# Side-chain replacements in a nanobody designed against RuvC

The target was the bacterial crossover junction endodeoxyribonuclease RuvC.

Target sequence: MKILGIDPGTRIAGYGLIEKRGPGITVIEYGSIKTDKSHNFPQRLKFIHYKIMDIISKHQPDQMATEEIFYGKNIKSAIKIGEGRGIVFLCAALADIPITEYAATVVKKAVVGNGNAHKGQVQEMVKIILGLSEIPKPDDVSDALAIAICHSHNVARILQQDTDERR

Starting nanobody (VHH), numbered sequentially along the chain: QVQLQESGGGLVQPGGSLRLSCAASGTSISIGVKGWYRQAPGKERELVASIVGDGFTYYAESVEGRFTISRDNVKNTLYLQMNSLKPEDTAMYYCRDNRHKSWGQGTQVTVSS

The predicted pose of the binder on its target:
């Protein structure tokens, strides 16, 4: 099962593609989608859209995951994240790929075991879980991989849970 | 229930052309990711071409410029136009629906003089 995690943004978006095989998780590809600063906002969104669709067409992920918006006191940051997320959801819809949102605390708990973990702890655990030689940068890449790892745990839980057909 | 039926394979000379078809039922060919894969004897199944959304396509490097993936939404059918065929294109060809992880039965393509 291939899982595409995305940490959205309008200047930089992180992505992480992992494969789950039974209890095992391996990394397929990860990176950032960096927009050109000389392009206006609509052109940056178009570029992000095209790059995500290219990743989907090449790797054919089975499922997608992203982080829920947190909109505390920093409304300008929440709006920027929401704009990037809109593109991610559009790509999932066009590809007919199920997409799941996770709260930041859920992602941290899944990766570190502590919902209040610091970003550095999450990044180190992403490196360890995926067997990487170094922490992926920029931070958006590690965050995208963390989201994908989180989703892989929920897929395993869903597959192991009782269904009417099993009983 | 998703069913995929490939057709259009056969024996063809090097440099020839074939058009593969994949008739779908239980899924819409216009939605999601659809792809053509091939498997040569003793080799792993490999992605040849895929199509998603309003025509975002991917081609394996070995077939780029020679093969074209397309679809007919009215007939609910996926196509692979194969031009300038080479002996190394000899394989069983499968279509796939990524959402349902569904495969067709395959159609044999043999490129030989």
């Amino acid at each position: 099962m291939k899982i595409l995690g995305i940490d959205p943004g309008t200047r930089i978006a992180g992505y992480g593609l992992i494969e789950k095989r039974g209890p095992g998780i391996t990394v397929i590809e990860y990176g950032s989608i960096k927009t050109d600063k000389s392009h206006n906002f609509p052109q940056r969104l178009k570029f992000i859209h095209y790059k995500i669709m290219d990743i989907i067409s090449k790797h054919q992920p089975d499922q997608m995951a992203t982080e829920e918006i947190f909109y505390g006191k920093n409304i300008k940051s929440a709006i920027k994240i929401g704009e990037g997320r809109g593109i991610v959801f559009l790509c999932a819809a066009l590809a007919d790929i199920p997409i799941t949102e996770y709260a930041a605390t859920v992602v941290k708990k899944a990766v570190v075991g502590n919902g209040n973990a610091h970003k550095g702890q999450v990044q180190e655990m992403v490196k360890i879980i995926l067997g990487l030689s170094e922490i992926p940068k920029p931070d958006d890449v590690s965050d995208a991989l963390a989201i994908a790892i989180c989703h892989s745990h929920n897929v395993a839980r869903i597959l192991q849970q009782d269904t009417d057909e099993r009983r | 229930q998703v069913q995929l039926q490939e057709s259009g394979g056969g024996l063809v000379q090097p440099g020839g052309s074939l058009r593969l078809s994949c008739a779908a039922s239980g899924t819409s060919i216009s939605i999601g990711v659809k792809g053509w894969y091939r498997q040569a004897p003793g080799k792993e199944r490999e992605l040849v071409a895929s199509i998603v959304g309003d025509g975002f396509t991917y081609y394996a490097e070995s077939v780029e410029g020679r093969f074209t993936i397309s679809r007919d939404n009215v007939k609910n059918t996926l196509y692979l136009q194969m031009n300038s065929l080479k002996p190394e294109d000899t394989a069983m060809y499968y279509c796939r629906d990524n959402r349902h992880k569904s495969w067709g039965q395959g159609t044999q393509v043999t490129v030989s003089s």

No binding measurements entered this work; all structures and effects were computed predictions.

Trial 1. Binder glycine 32 (CDR1), which grazed target Leu94, Ala95 and Asp96, was changed to threonine. This variant was predicted to bind far more weakly than the starting design. It could not be placed reliably, perhaps because a branched side chain found no room where glycine had approached the target.

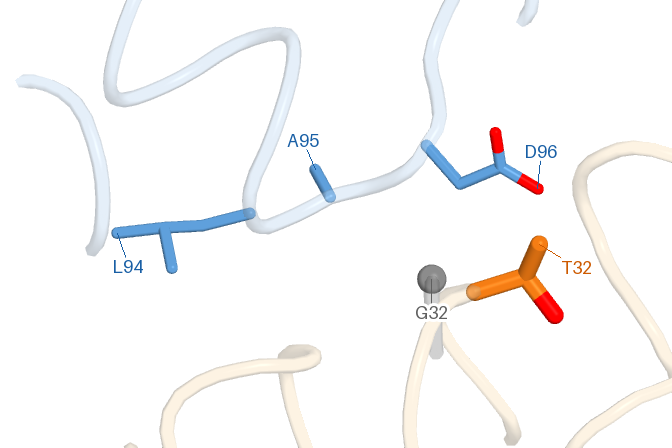
Glycine 32 to threonine, laid onto the earlier pose near target Leu94, Ala95 and Asp96, with the old side chain gray, the new one orange and target residues blue. The close-ups each come from a single predicted structure, whose polar contacts are dashed; the discussion ignores those that don't recur across predictions.

Trial 2. Binder asparagine 98 (CDR3), which lay against target Gln60 and hydrogen-bonded to the Pro61 backbone, was changed to phenylalanine. With this replacement, the predicted affinity fell. The binding mode became uncertain, and a ring unable to donate that hydrogen bond probably suited this polar target loop poorly.

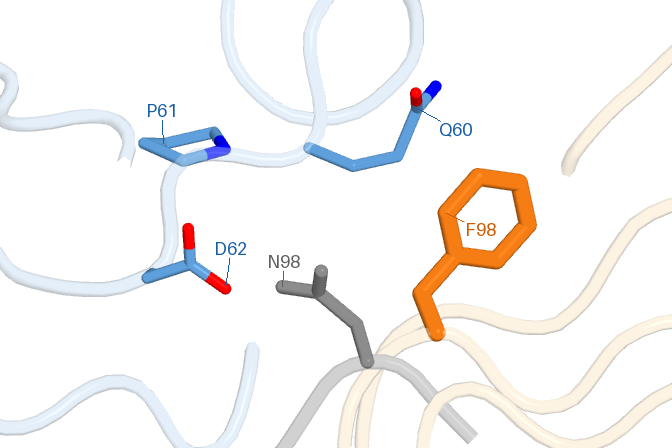
Asparagine 98 to phenylalanine, with target Gln60, Pro61 and Asp62.

Trial 3. Binder valine 33 (CDR1), which rested on target Gln60, was changed to tyrosine. In the presence of tyrosine, modelled binding appeared diminished. No dependable pose emerged, suggesting that the ring was too large for the site.

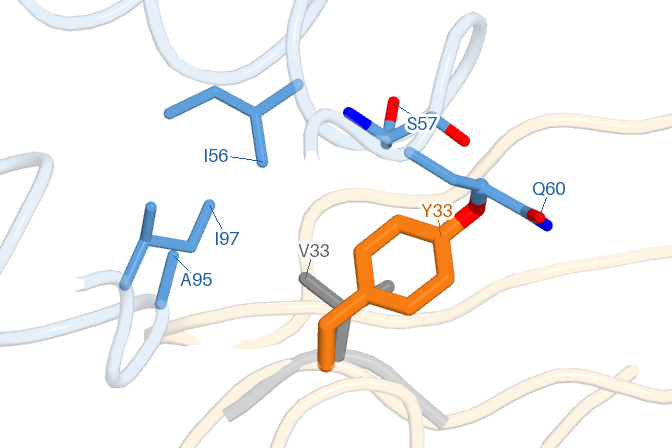
Valine 33 to tyrosine, with target Ile56, Gln60 and Ala95.

Trial 4. The same valine, in contact with target Gln60, was changed to asparagine. This variant was predicted to bind more strongly and became the working design. Asn33 hydrogen-bonded to Gln60, which also gained contact with binder Leu47 and a hydrogen bond from binder Ser50, while losing one from binder Tyr37. Binder Ile31 left target Asp96. A compact amide probably complemented the glutamine better than a hydrocarbon did.

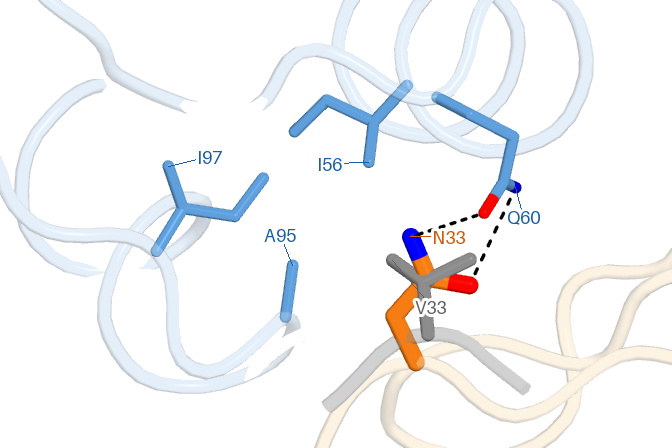
Valine 33 to asparagine, with target Ile56, Gln60 and Ala95.

Trial 5. Two binder replacements were combined: glycine 32 to serine and phenylalanine 56 (CDR2) to isoleucine. Gly32 had formed a backbone-to-backbone hydrogen bond with target Leu94, and Phe56 had covered target His49, Tyr50 and Met53 on a helix. With both, the computed affinity fell below that of the working design. Ser32 lacked the backbone bond, Ile56 no longer reached His49, and binder Leu47 and Val52 lost contact with target Gln60 and Ala95, respectively. Either replacement could have loosened the fit.

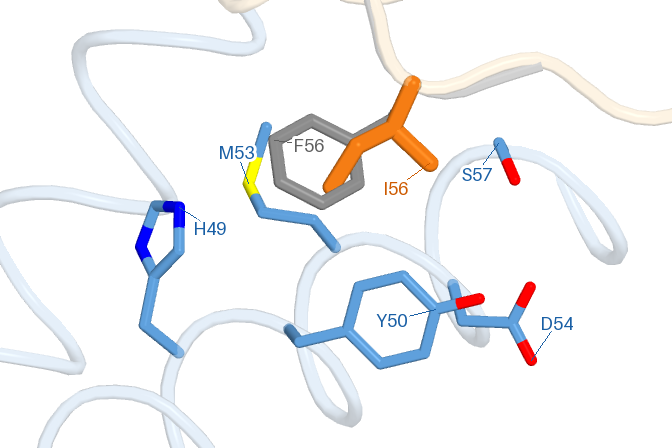
Phenylalanine 56 to isoleucine, with target His49, Tyr50 and Met53.

Trial 6. Binder asparagine 33, hydrogen-bonded to target Gln60, was changed to threonine. In its presence, predicted binding appeared diminished. Thr33 bonded to the target Ala95 backbone instead, and binder Leu47 lost Gln60. Polarity alone seemed insufficient; the longer amide probably reached the glutamine more readily.

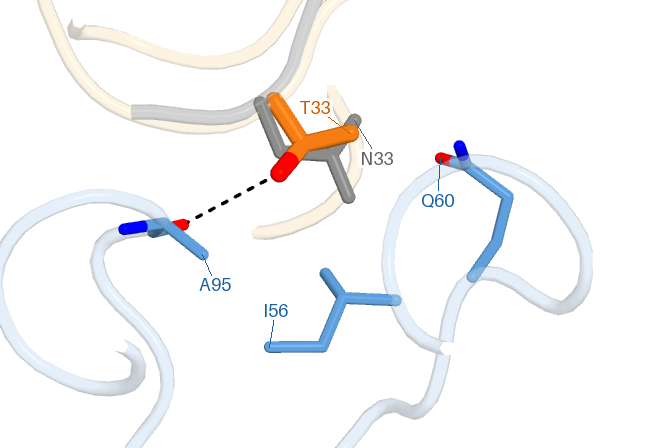
Asparagine 33 to threonine, with target Ile56, Gln60 and Ala95.

Trial 7. The binder replacements were aspartate 54 (CDR2) to phenylalanine and asparagine 98 to arginine. Asp54 had brushed target Leu94, and Asn98 had bonded to the target Pro61 backbone. This variant was predicted to bind more strongly and became the working design. Phe54 packed against Leu94. Arg98 formed a salt bridge with target Asp62, lay against target Asp96, and hydrogen-bonded to the Gln60 side chain and the Gln60 and Pro61 backbones. Binder Asn33 gained packing and a hydrogen bond to the backbone at target Ala95, although binder Leu47 and Ser50 lost Gln60, and binder Asp97 came near the like-charged target Asp96. Both a ring on leucine and a cation between acidic loops were plausible gains, but their contributions were not separated.

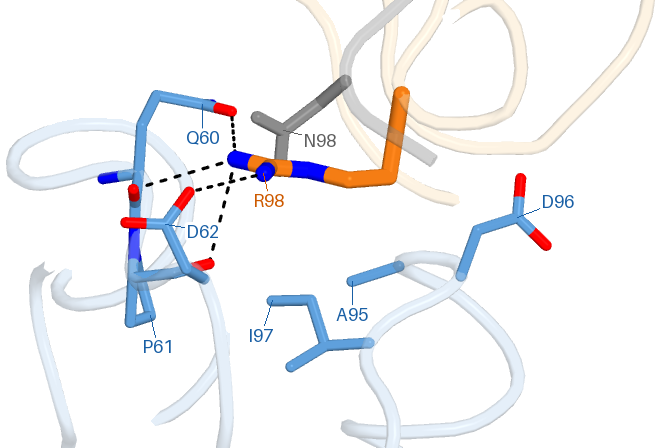
Asparagine 98 to arginine, with target Gln60, Pro61, Asp62 and Asp96.

Trial 8. Binder phenylalanine 56 and tyrosine 58 (CDR2) were both changed to leucine. The former had rested on target Tyr50 and Met53, the latter on target Ser57 and Lys58. With the two leucines, the predicted affinity fell sharply. The complex could not be modelled with confidence, possibly because smaller aliphatic groups covered the helix less well than flat rings.

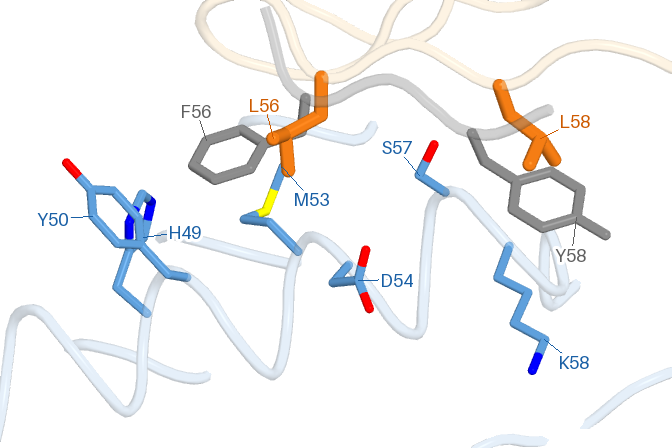
Phenylalanine 56 and tyrosine 58 to leucine, with target Tyr50, Met53, Ser57 and Lys58.

Trial 9. Binder CDR2 received serine 50 to glutamine and valine 52 to tyrosine. Ser50 had bonded to the target Ser57 backbone, and Val52 had nestled against target Met53, Ser57 and Ala95. In the presence of this pair, computed binding appeared greatly diminished. No reliable pose was found; either larger side chain may have crowded the helix.

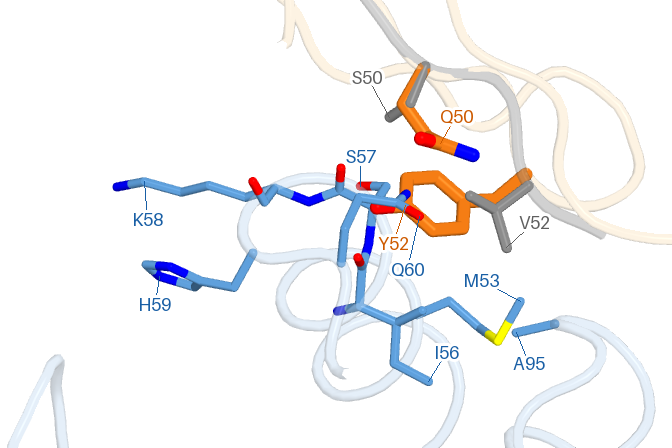
Serine 50 to glutamine and valine 52 to tyrosine, laid onto the earlier pose near target Met53, Ser57 and Ala95.

Trial 10. Binder phenylalanine 56 to isoleucine was combined with tyrosine 58 to threonine. The rings had contacted target Tyr50 and Met53, and Ser57 and Lys58, respectively. This variant was predicted to bind far more weakly than the working design. Yet it kept those contacts, and binder Thr58 and Ser50 added hydrogen bonds to Ser57. The contacts did not explain the decline, although lost aromatic surface may have mattered.

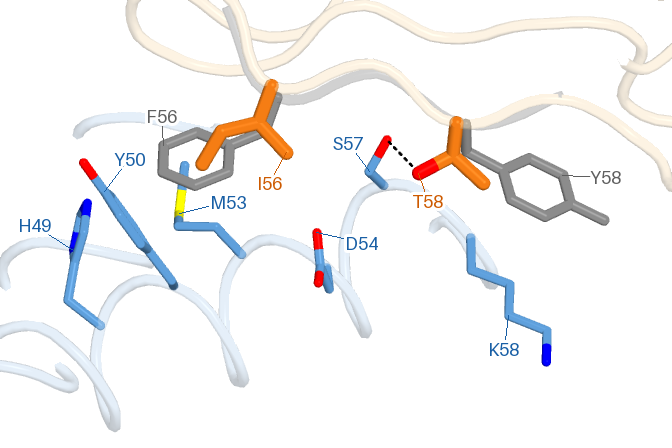
Phenylalanine 56 to isoleucine and tyrosine 58 to threonine, with target Tyr50, Met53, Ser57 and Lys58.

Trial 11. Binder CDR1 received isoleucine 29 to asparagine and isoleucine 31 to valine. Neither isoleucine had held a steady target contact. With these replacements, the predicted affinity rose, and the variant became the working design. Asn29 only skimmed target Asp96, and Val31 target Leu94. Such faint contacts did not account for the gain, which may have arisen indirectly through loop shape.

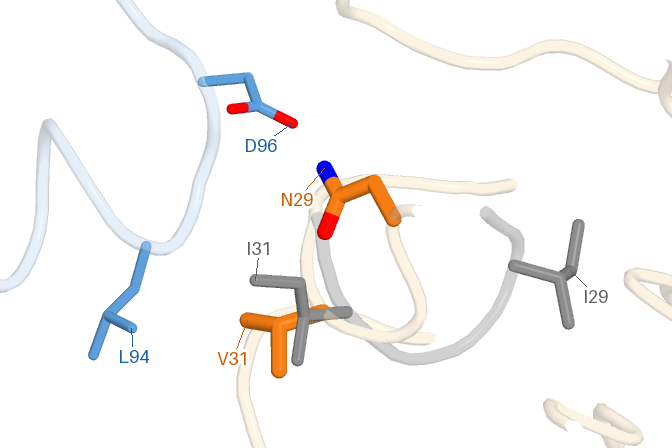
Isoleucine 29 to asparagine and isoleucine 31 to valine, with target Leu94 and Asp96.

Trial 12. Binder phenylalanine 54, which lay on target Leu94, and tyrosine 58, which lay on target Ser57 and Lys58, were both changed to isoleucine. In their presence, modelled binding appeared greatly diminished. The pose was unresolved. Loss of either ring could have been responsible, though the result agreed with the other paired replacements that removed Tyr58.

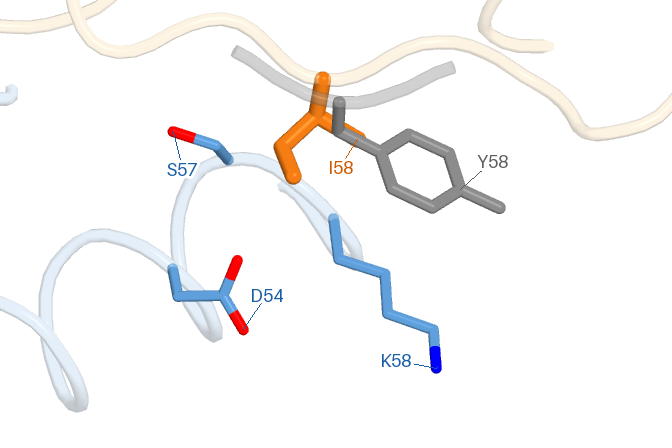
Tyrosine 58 to isoleucine, with target Asp54, Ser57 and Lys58.

Trial 13. The binder replacements were asparagine 33 to phenylalanine and serine 50 to alanine. Asn33 had bonded to target Gln60 and the Ala95 backbone while packing on Ala95; Ser50 had bonded to the target Ser57 backbone. This variant was predicted to bind far more weakly and had no trustworthy pose. Neither new side chain could form hydrogen bonds, and the ring may have crowded position 33, as suspected for tyrosine.

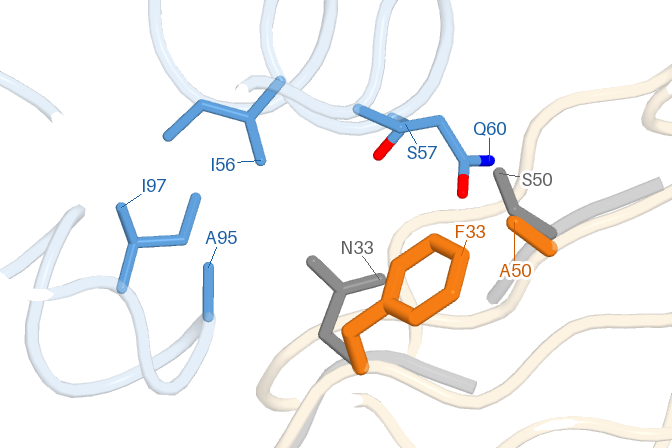
Asparagine 33 to phenylalanine and serine 50 to alanine, with target Ser57, Gln60 and Ala95.

Trial 14. Binder asparagine 29 to isoleucine, a reversion, accompanied valine 52 to phenylalanine. Asn29 had grazed target Asp96, and Val52 had contacted target Met53, Ser57 and Ala95. With this pair, the computed affinity fell steeply, and the placement became uncertain. Crowding at position 52 seemed the likelier cause, since earlier designs had accommodated Ile29.

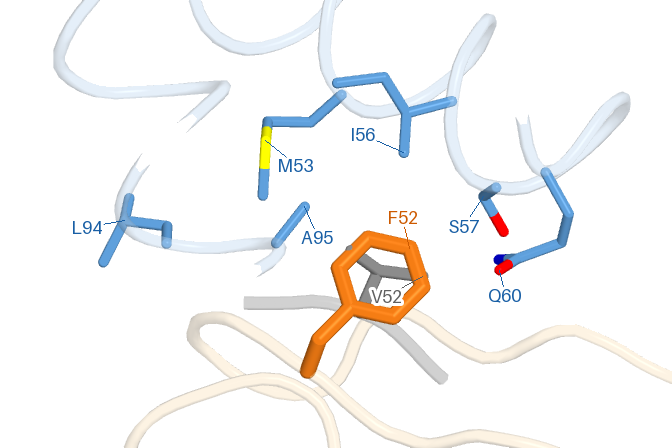
Valine 52 to phenylalanine, with target Met53, Ser57 and Ala95.

Trial 15. Binder valine 52 to phenylalanine was paired with arginine 98 to glycine. Val52 had the same three contacts, while Arg98 had engaged the target Gln60 backbone, Asp62 and Asp96. In the presence of both, predicted binding appeared greatly diminished. No credible pose resulted. Bulk at position 52, loss of the Asp62 salt bridge, or both could have been responsible.

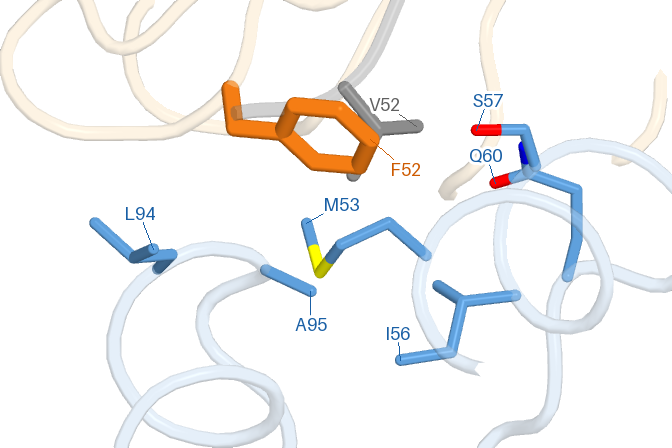
Valine 52 to phenylalanine, with target Met53, Ser57, Leu94 and Ala95.

Trial 16. Binder arginine 96 (CDR3), which had no steady target contact, was changed to tyrosine. This variant was predicted to bind far more weakly. Tyr96 also made no steady contact, but binder Asn33 exchanged its Gln60 hydrogen bond for bonds to the target Leu94 backbone and Asp96. Binder Ser50 gained a bond to Gln60, binder Val52 lost target Ala95, and binder Asp97 moved away from target Asp96. These mixed changes left the cause unclear; the arginine may have supported the loops or supplied useful positive charge.

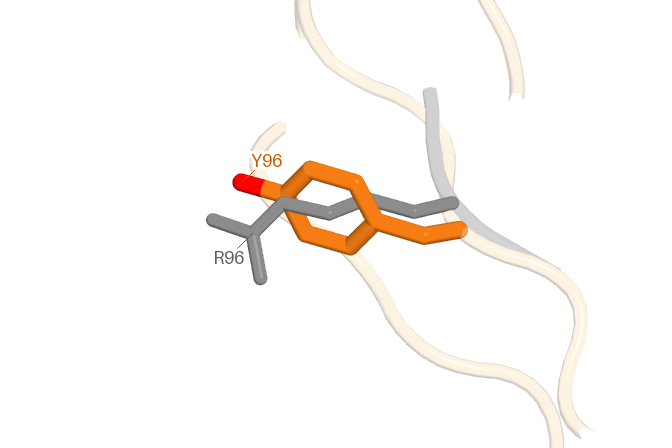
Arginine 96 to tyrosine, with no target residue near enough to be drawn.

The best design was that of trial 11, carrying Asn29, Val31, Asn33, Phe54 and Arg98. It was predicted to bind far more strongly than the starting nanobody, with moderate confidence in its modelled interface.

Final sequence: QVQLQESGGGLVQPGGSLRLSCAASGTSNSVGNKGWYRQAPGKERELVASIVGFGFTYYAESVEGRFTISRDNVKNTLYLQMNSLKPEDTAMYYCRDRRHKSWGQGTQVTVSS

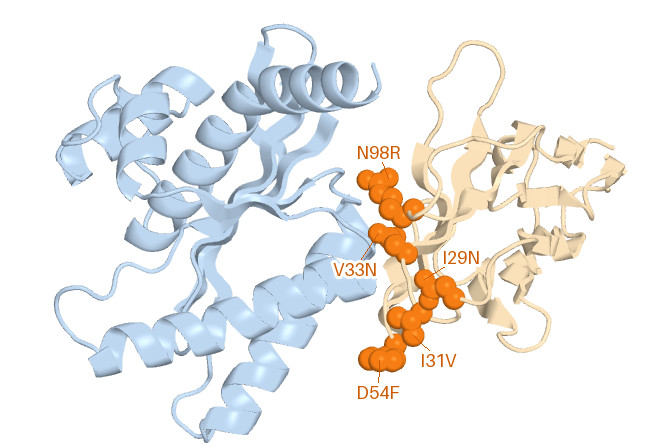
The whole final complex, with the target pale blue, the binder pale orange and side chains differing from the start as orange spheres.

Overall, the predictions favored a binder that covered a helical patch and offered polar groups to the adjoining loops. On the helices, they favored aromatic binder residues: Phe54 on target Leu94, Phe56 on target His49, Tyr50 and Met53, and Tyr58 on target Ser57 and Lys58. Compact Ser50 and Val52 fitted against target Ser57 and, for Val52, Met53 and Ala95. These preferences came from paired replacements and were not isolated. At the loops, the predictions favored binder Asn33 for hydrogen bonding to target Gln60, with binder Arg98 and the unchanged Arg99 forming salt bridges to target Asp62 and Asp96, respectively. They disfavored replacing binder Gly32, placing rings at binder positions 33, 52 or 98, stripping the CDR2 aromatics, and exchanging binder Arg96 for tyrosine, despite its lack of steady contact.